The target was a cupin type-2 domain-containing protein.

Target sequence: MADFVIREWRLDPFPGDQAPLHVHHRGDEAFYVLDGLLDVQDGTTRHRLEPGSLHVVTAGSPHTFATVGDTGARILVIMSPEVDALVAALHSGESSDLASVWEQHHSSLA

Starting antibody Fv, numbered sequentially along each chain: VH: QVQLQESGPGLVKPSETLSLTCTVSGFEMISRPWHWVRQAPGKGLEWLGVIKSWAFTHYNTPFTSRLTISVDTSKNQFSLKLSSVTAADTAVYYCARLWGTYLAHWGQGTLVTVSS VL: EIVLTQSPDFQSVTPKEKVTITCRASQSIGRYLHWYQQKPDQSPKLLIKHASTLVSGIPSRFSGSGSGTDFTLTINSLEAEDAATYYCQQLDGYTVTFGQGTKLEIK

Co-folded model of the target and the binder:
Amino acid sequence: MADFVIREWRLDPFPGDQAPLHVHHRGDEAFYVLDGLLDVQDGTTRHRLEPGSLHVVTAGSPHTFATVGDTGARILVIMSPEVDALVAALHSGESSDLASVWEQHHSSLA
Amino acid sequence: QVQLQESGPGLVKPSETLSLTCTVSGFEMISRPWHWVRQAPGKGLEWLGVIKSWAFTHYNTPFTSRLTISVDTSKNQFSLKLSSVTAADTAVYYCARLWGTYLAHWGQGTLVTVSS
Amino acid sequence: EIVLTQSPDFQSVTPKEKVTITCRASQSIGRYLHWYQQKPDQSPKLLIKHASTLVSGIPSRFSGSGSGTDFTLTINSLEAEDAATYYCQQLDGYTVTFGQGTKLEIK
Repeated sequence: MADFVIREWRLDPFPGDQAPLHVHHRGDEAFYVLDGLLDVQDGTTRHRLEPGSLHVVTAGSPHTFATVGDTGARILVIMSPEVDALVAALHSGESSDLASVWEQHHSSLA
Repeated sequence: QVQLQESGPGLVKPSETLSLTCTVSGFEMISRPWHWVRQAPGKGLEWLGVIKSWAFTHYNTPFTSRLTISVDTSKNQFSLKLSSVTAADTAVYYCARLWGTYLAHWGQGTLVTVSS
Repeated sequence: EIVLTQSPDFQSVTPKEKVTITCRASQSIGRYLHWYQQKPDQSPKLLIKHASTLVSGIPSRFSGSGSGTDFTLTINSLEAEDAATYYCQQLDGYTVTFGQGTKLEIK
């Protein structure tokens, strides 16, 4: 069984964060930029990633990410199967209790 | 090639819940901000709310107690539920996709009439 | 909350005239002001993004200007099909705000 999942995400440009500030309590998460620019906030520091750059957010660190400018970004997200399942559950349309979905996947809003 | 299409009942009774679905074709919905906007007959555009990555939602202040926006990426759909409707909720409802700071793509709109 | 105020609310215009519509923001929004055209029974259509950038496929008679709080949409040599309602729009955080609209009718 795989210990992690790799997804390619195409992020439309947006002037704010792409996700709320949040924490995964189990498993690390990594961001690799294929195209465009991505800011990753990890704790209190924001890291600007250019194509070919990688940033790892360790478990327990509050984090979010944002596109830079008007072009958007293409990225690879490397995450645990549990975090991948969280993302799928948040986008399934079947849950009316999103706070419970976060907790079931050992994650929380910061 | 992005296309958005609203669907749902055109008539809703007062006090019931208005429910609409926007079907998106042309690409995946994940990590994209999707909006609902409405327009009462003869009136201006009124923004209702947005759903974006990780099912994060933000609603226009008058609607925070009545509005729910949700997404189902497996069906390429996002949805609107507006509870406790009155005649004031009669409008054409549009779904739209944000690009940067502007709404780049709009659905064709669907009229919903609230009437007994 | 940022309020966009358009002027005028309504204007009756003659073909081939130059038409100017204004949008004023209650706070500075830089150049992040966008213009839409909505013809009767149609969805809004983006005309101008970032105050002055004409969207591909929009006729060159449309132009926009301004920054900060004061913005202008100009139609040089109005055509009959330009009879429509025009909206300005901005985004602040996650909140979209539209101006109240400016309706243009042909004399």

All structures and outcomes below are computed predictions, untested by experiment.

With heavy K52Q introduced, the predicted affinity rose sharply. Lys52 had lain against target Phe14 and Gln18 and hydrogen-bonded to the backbone of Asp17 and Gln18. Gln52 kept only the Phe14 contact, but light Leu91 now reached Phe14 and light Tyr94 bonded to the Asp17 backbone. A shorter, neutral side chain may have let the light chain settle against this loop. The variant became the working design.

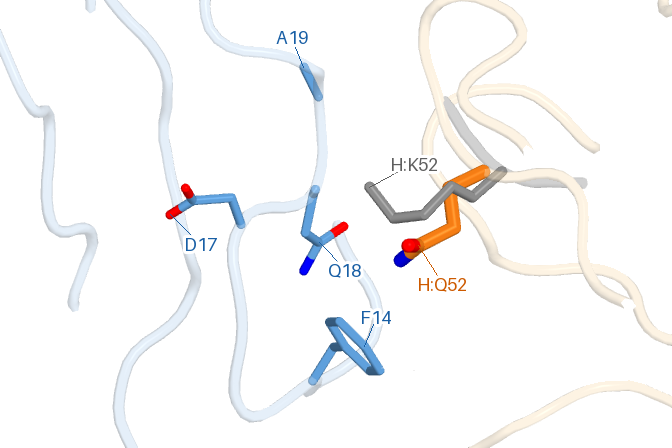
Heavy K52Q, with the old side chain in gray, the new one in orange, and target Phe14, Asp17, Gln18 and Ala19 in blue. Each close-up shows one of several predicted models, with close polar atoms joined by dashes; the text counts only contacts that most of the models share.

When heavy W54F was made next, modelled binding went up. Like the tryptophan, Phe54 sat among target Trp9, Ala19, Pro20, Val87, Leu90 and Trp102, its backbone hydrogen-bonded to His91. It lost target Phe65 but gained packing against His22 and His91, suggesting that the smaller ring fitted this largely hydrophobic pocket better. The mutation was kept.

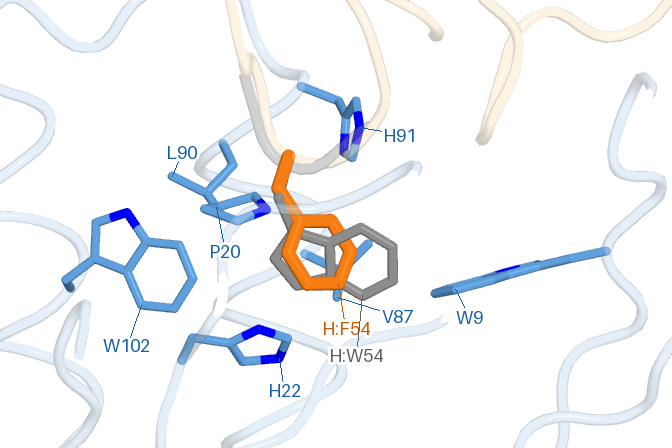
Heavy W54F among target Trp9, Pro20, His22, Val87, Leu90, His91 and Trp102.

Relative to the working design, heavy S31G was predicted to favor complex formation. Ser31 had only grazed the target, whereas Gly31 formed a main-chain hydrogen bond with target Asp12, perhaps helped by glycine's flexibility. The heavy Ser53 side chain lost its bond to the target Gln18 backbone, and light Leu91 left target Pro15. This mutation was also carried forward.

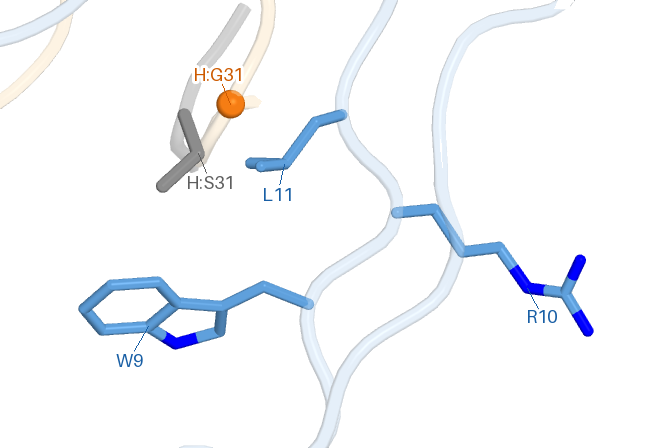
Heavy S31G beside target Trp9, Arg10 and Leu11.

The heavy P33V variant was expected to associate about as readily as the working design. Proline had brushed target Asp12, and valine made similarly faint contact with Asp12 and Phe14. Neighboring heavy Arg32 gained contacts with target Arg10, to no evident benefit. Pro33 was retained.

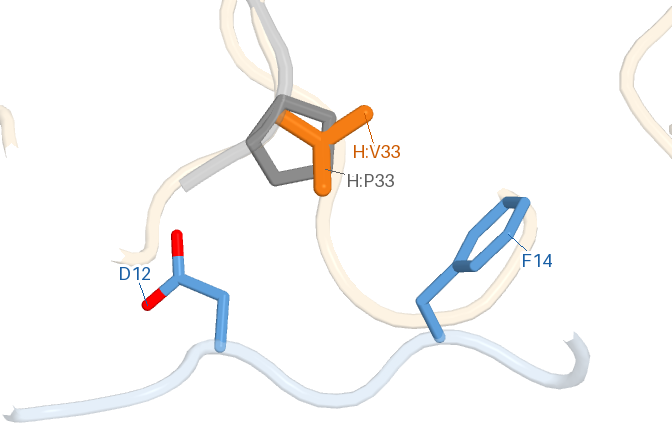
Heavy P33V near target Asp12 and Phe14.

For heavy R32D, binding was expected to fall. Arg32 had formed a salt bridge with target Asp12. Aspartate paired with target Arg10 instead, but placed its negative charge near Asp12. The new bridge apparently did not make up for the lost one and the repulsion, and Arg32 stayed.

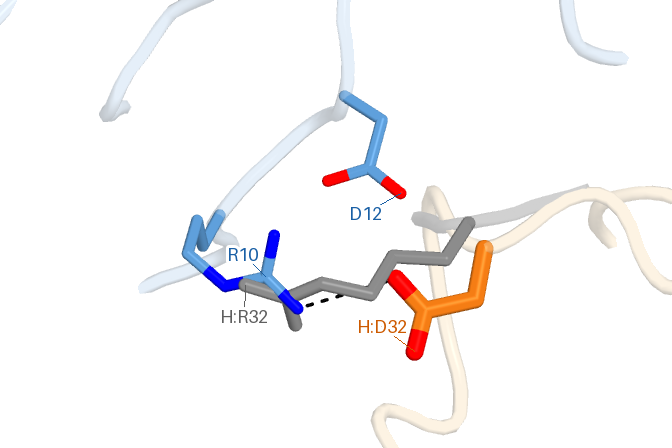
Heavy R32D with target Arg10 and Asp12.

The prediction for heavy G31N placed it level with the working design. Asn31 gave up the main-chain bond to target Asp12 and rested against Trp9 and Leu11, while heavy Ile30 lost Trp9. Heavy Ser53 and Phe54 gained contact with target Ala19 and His91, respectively. The added packing may have balanced the losses. Gly31 was kept.

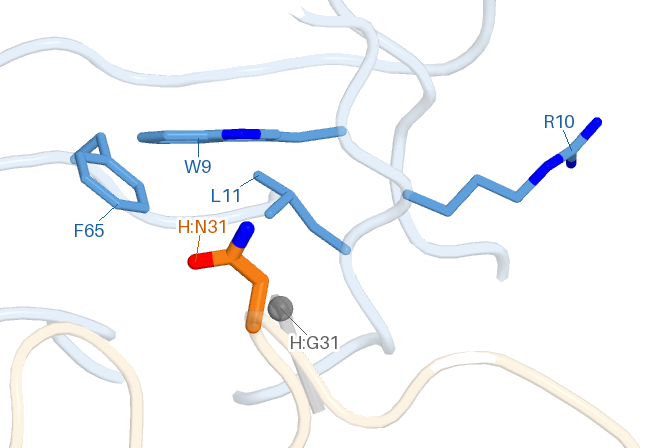
Heavy G31N beside target Trp9, Arg10, Leu11 and Phe65.

With heavy I30L introduced, computed affinity held roughly steady. Leucine lay against target Trp9 and His91 just as isoleucine had, so either aliphatic shape seemed able to cover these rings. The working design was unchanged.

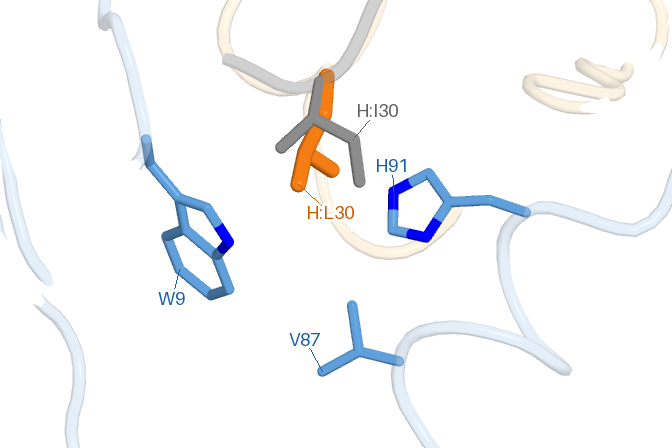
Heavy I30L with target Trp9, Val87 and His91.

When heavy A55I was made, predicted binding went down steeply. Ala55 had scarcely reached target Leu90 and Leu98, whereas isoleucine pressed against both and against His91. However, heavy Phe54 lost target Pro20 and His22, and heavy Ser53 lost its main-chain bond to target Gln18. The branched side chain probably levered CDR-H2 out of position, and the mutation was discarded.

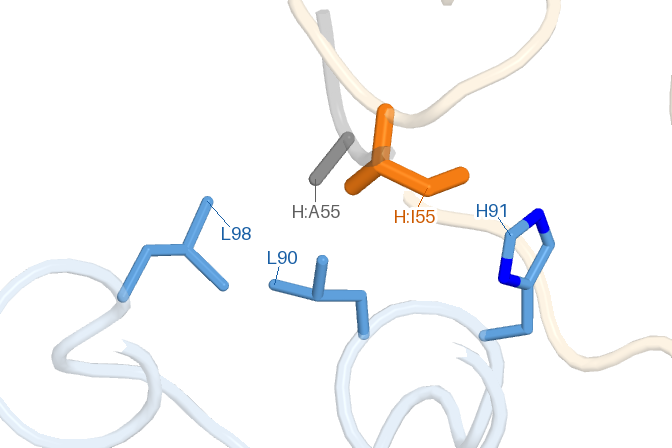
Heavy A55I next to target Leu90, His91 and Leu98.

In the next step, heavy W99F left modelled complex formation essentially unaffected. Phenylalanine preserved the packing on target Asp12 and Pro13, and light Leu91 regained target Pro15. The full indole thus appeared dispensable, though Trp99 remained in the working design.

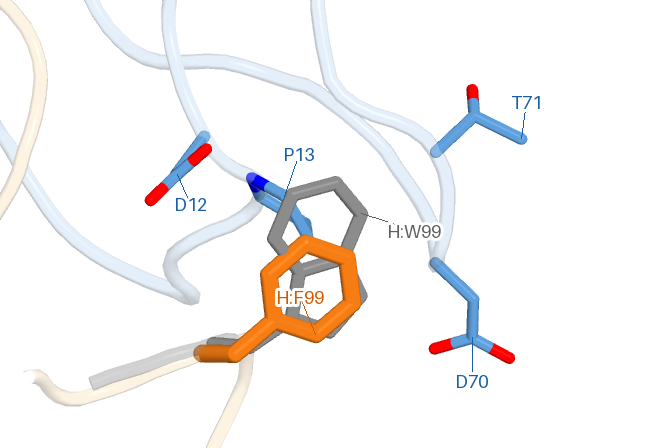
Heavy W99F with target Asp12, Pro13, Asp70 and Thr71.

The heavy R32E variant was predicted to associate far less readily than the working design. Glutamate still touched target Asp12, but like charges replaced the salt bridge. Heavy Gly31 also lost its bond to Asp12 and heavy Ile30 left target His91, although heavy Ser53 and Phe54 gained contacts. Unlike aspartate, glutamate made no bridge to target Arg10, which may partly explain the larger penalty. Arg32 was retained.

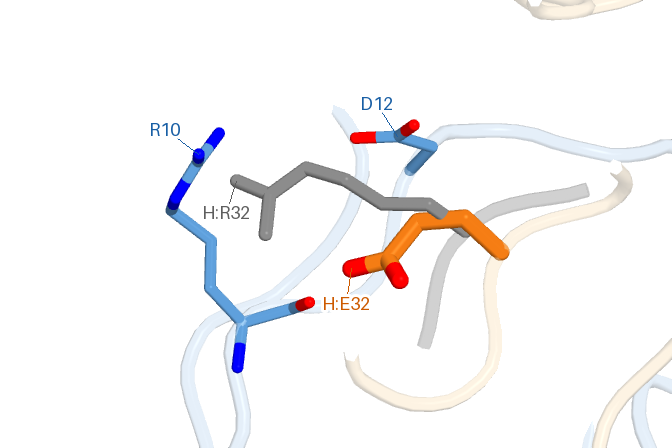
Heavy R32E with target Arg10 and Asp12.

For heavy G100M, binding was expected to hold. Met100 maintained the main-chain hydrogen bond with target Pro13 and added packing against Pro13 and Asp70. There seemed to be room for a side chain here but little reward for it, and glycine stayed.

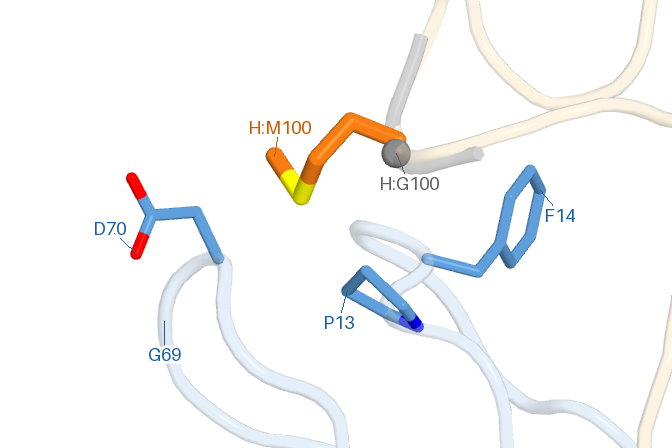
Heavy G100M near target Pro13, Phe14, Gly69 and Asp70.

Computation placed heavy W99Y about level with the working design. Tyrosine covered target Asp12 and Pro13 as tryptophan and phenylalanine had, and light Leu91 again reached target Pro15. Any of these aromatic faces appeared sufficient, and the mutation was not adopted.

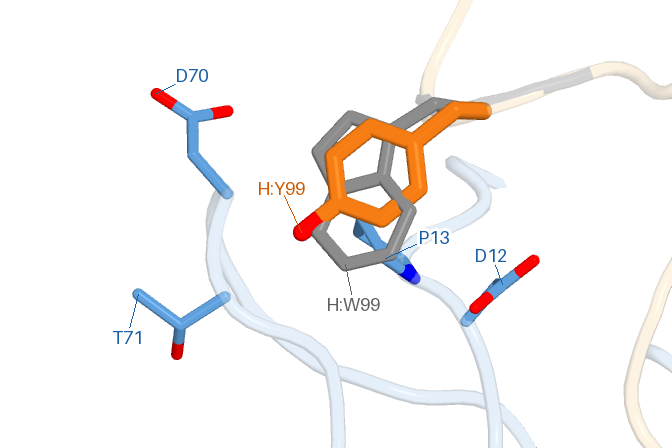
Heavy W99Y with target Asp12, Pro13, Asp70 and Thr71.

With heavy L98R introduced, predicted affinity fell sharply. Arginine contacted target Phe14 as leucine had, and heavy Pro33, Gln52 and Phe56 gained contacts with target Asp12, Asp17 and Gln18, respectively. These contacts did not explain the decline, although burying a charge beside Phe14 could have been costly. Leucine was kept.

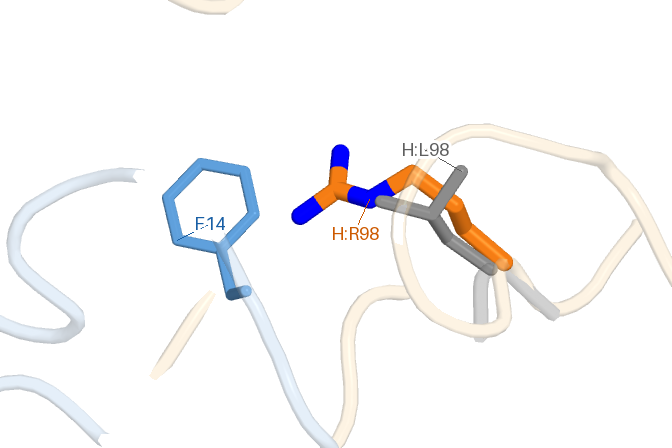
Heavy L98R beside target Phe14.

When heavy S53R was made, modelled binding went down. Arg53 leaned on target Gln18 and Phe65 but lacked serine's main-chain bond to Gln18. Heavy Ile30 and Phe54 both lost target Trp9, and heavy Gly31 lost its bond to target Asp12. Despite new contacts elsewhere with target Arg10 and His91, the long side chain seemed to unsettle both CDR-H1 and CDR-H2. Ser53 was retained.

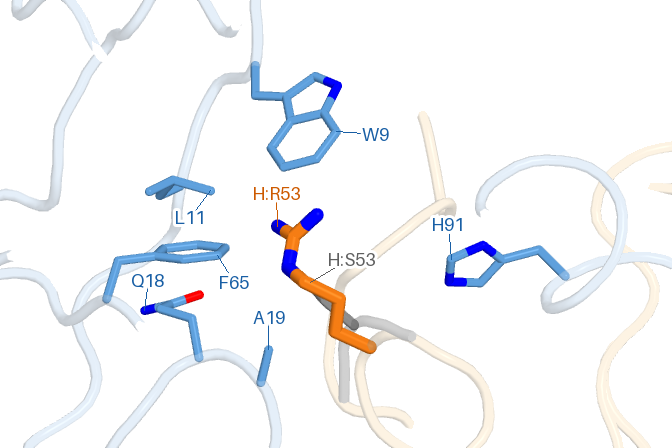
Heavy S53R among target Trp9, Leu11, Gln18, Ala19, Phe65 and His91.

Relative to the working design, heavy G31R was predicted to disfavor complex formation strongly. As with asparagine, packing on target Trp9 and Leu11 replaced the bond to Asp12, and heavy Ile30 lost Trp9. Because asparagine had been tolerated, those changes alone were an unlikely cause. Arginine also cost heavy Ser53 its main-chain bond to target Gln18, suggesting a wider disturbance from its bulk or charge. The mutation was discarded.

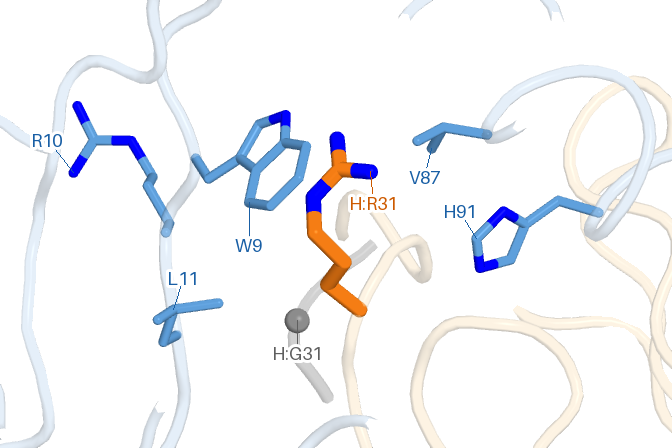
Heavy G31R with target Trp9, Arg10, Leu11, Val87 and His91.

The best design overall carried heavy S31G/K52Q/W54F. It was predicted to bind far better than the starting design, and its interface was modelled with confidence.

Final sequence: VH: QVQLQESGPGLVKPSETLSLTCTVSGFEMIGRPWHWVRQAPGKGLEWLGVIQSFAFTHYNTPFTSRLTISVDTSKNQFSLKLSSVTAADTAVYYCARLWGTYLAHWGQGTLVTVSS VL: EIVLTQSPDFQSVTPKEKVTITCRASQSIGRYLHWYQQKPDQSPKLLIKHASTLVSGIPSRFSGSGSGTDFTLTINSLEAEDAATYYCQQLDGYTVTFGQGTKLEIK

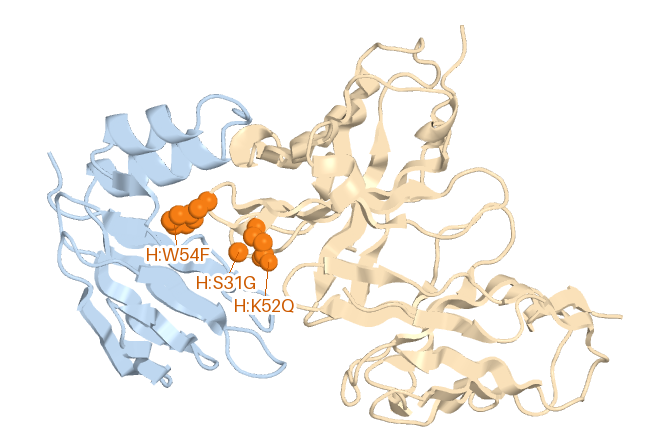
The final complex, with the target in pale blue, the binder in pale orange and heavy S31G/K52Q/W54F as orange spheres.

Taken together, the predictions favored phenylalanine over tryptophan at heavy 54, in the pocket lined by target Trp9, Pro20, Val87, Leu90 and Trp102. They favored a positive charge at heavy 32, where arginine joined heavy Arg97 in pairing with target Asp12. Around target Phe14 they preferred uncharged residues, with heavy Gln52 and Leu98 alongside light Leu91 and Tyr94. Compact residues suited heavy 31 (glycine or asparagine over serine), 53 (serine) and 55 (alanine), probably because the loops there lay close against the target. There was latitude at heavy 30 for isoleucine or leucine, at heavy 99 for any of the aromatics tried, and at heavy 100 for glycine or methionine. The predictions argued against acidic residues at heavy 32, lysine at 52, arginine at 31, 53 or 98, and branched bulk at 55, even where these side chains made additional contacts of their own.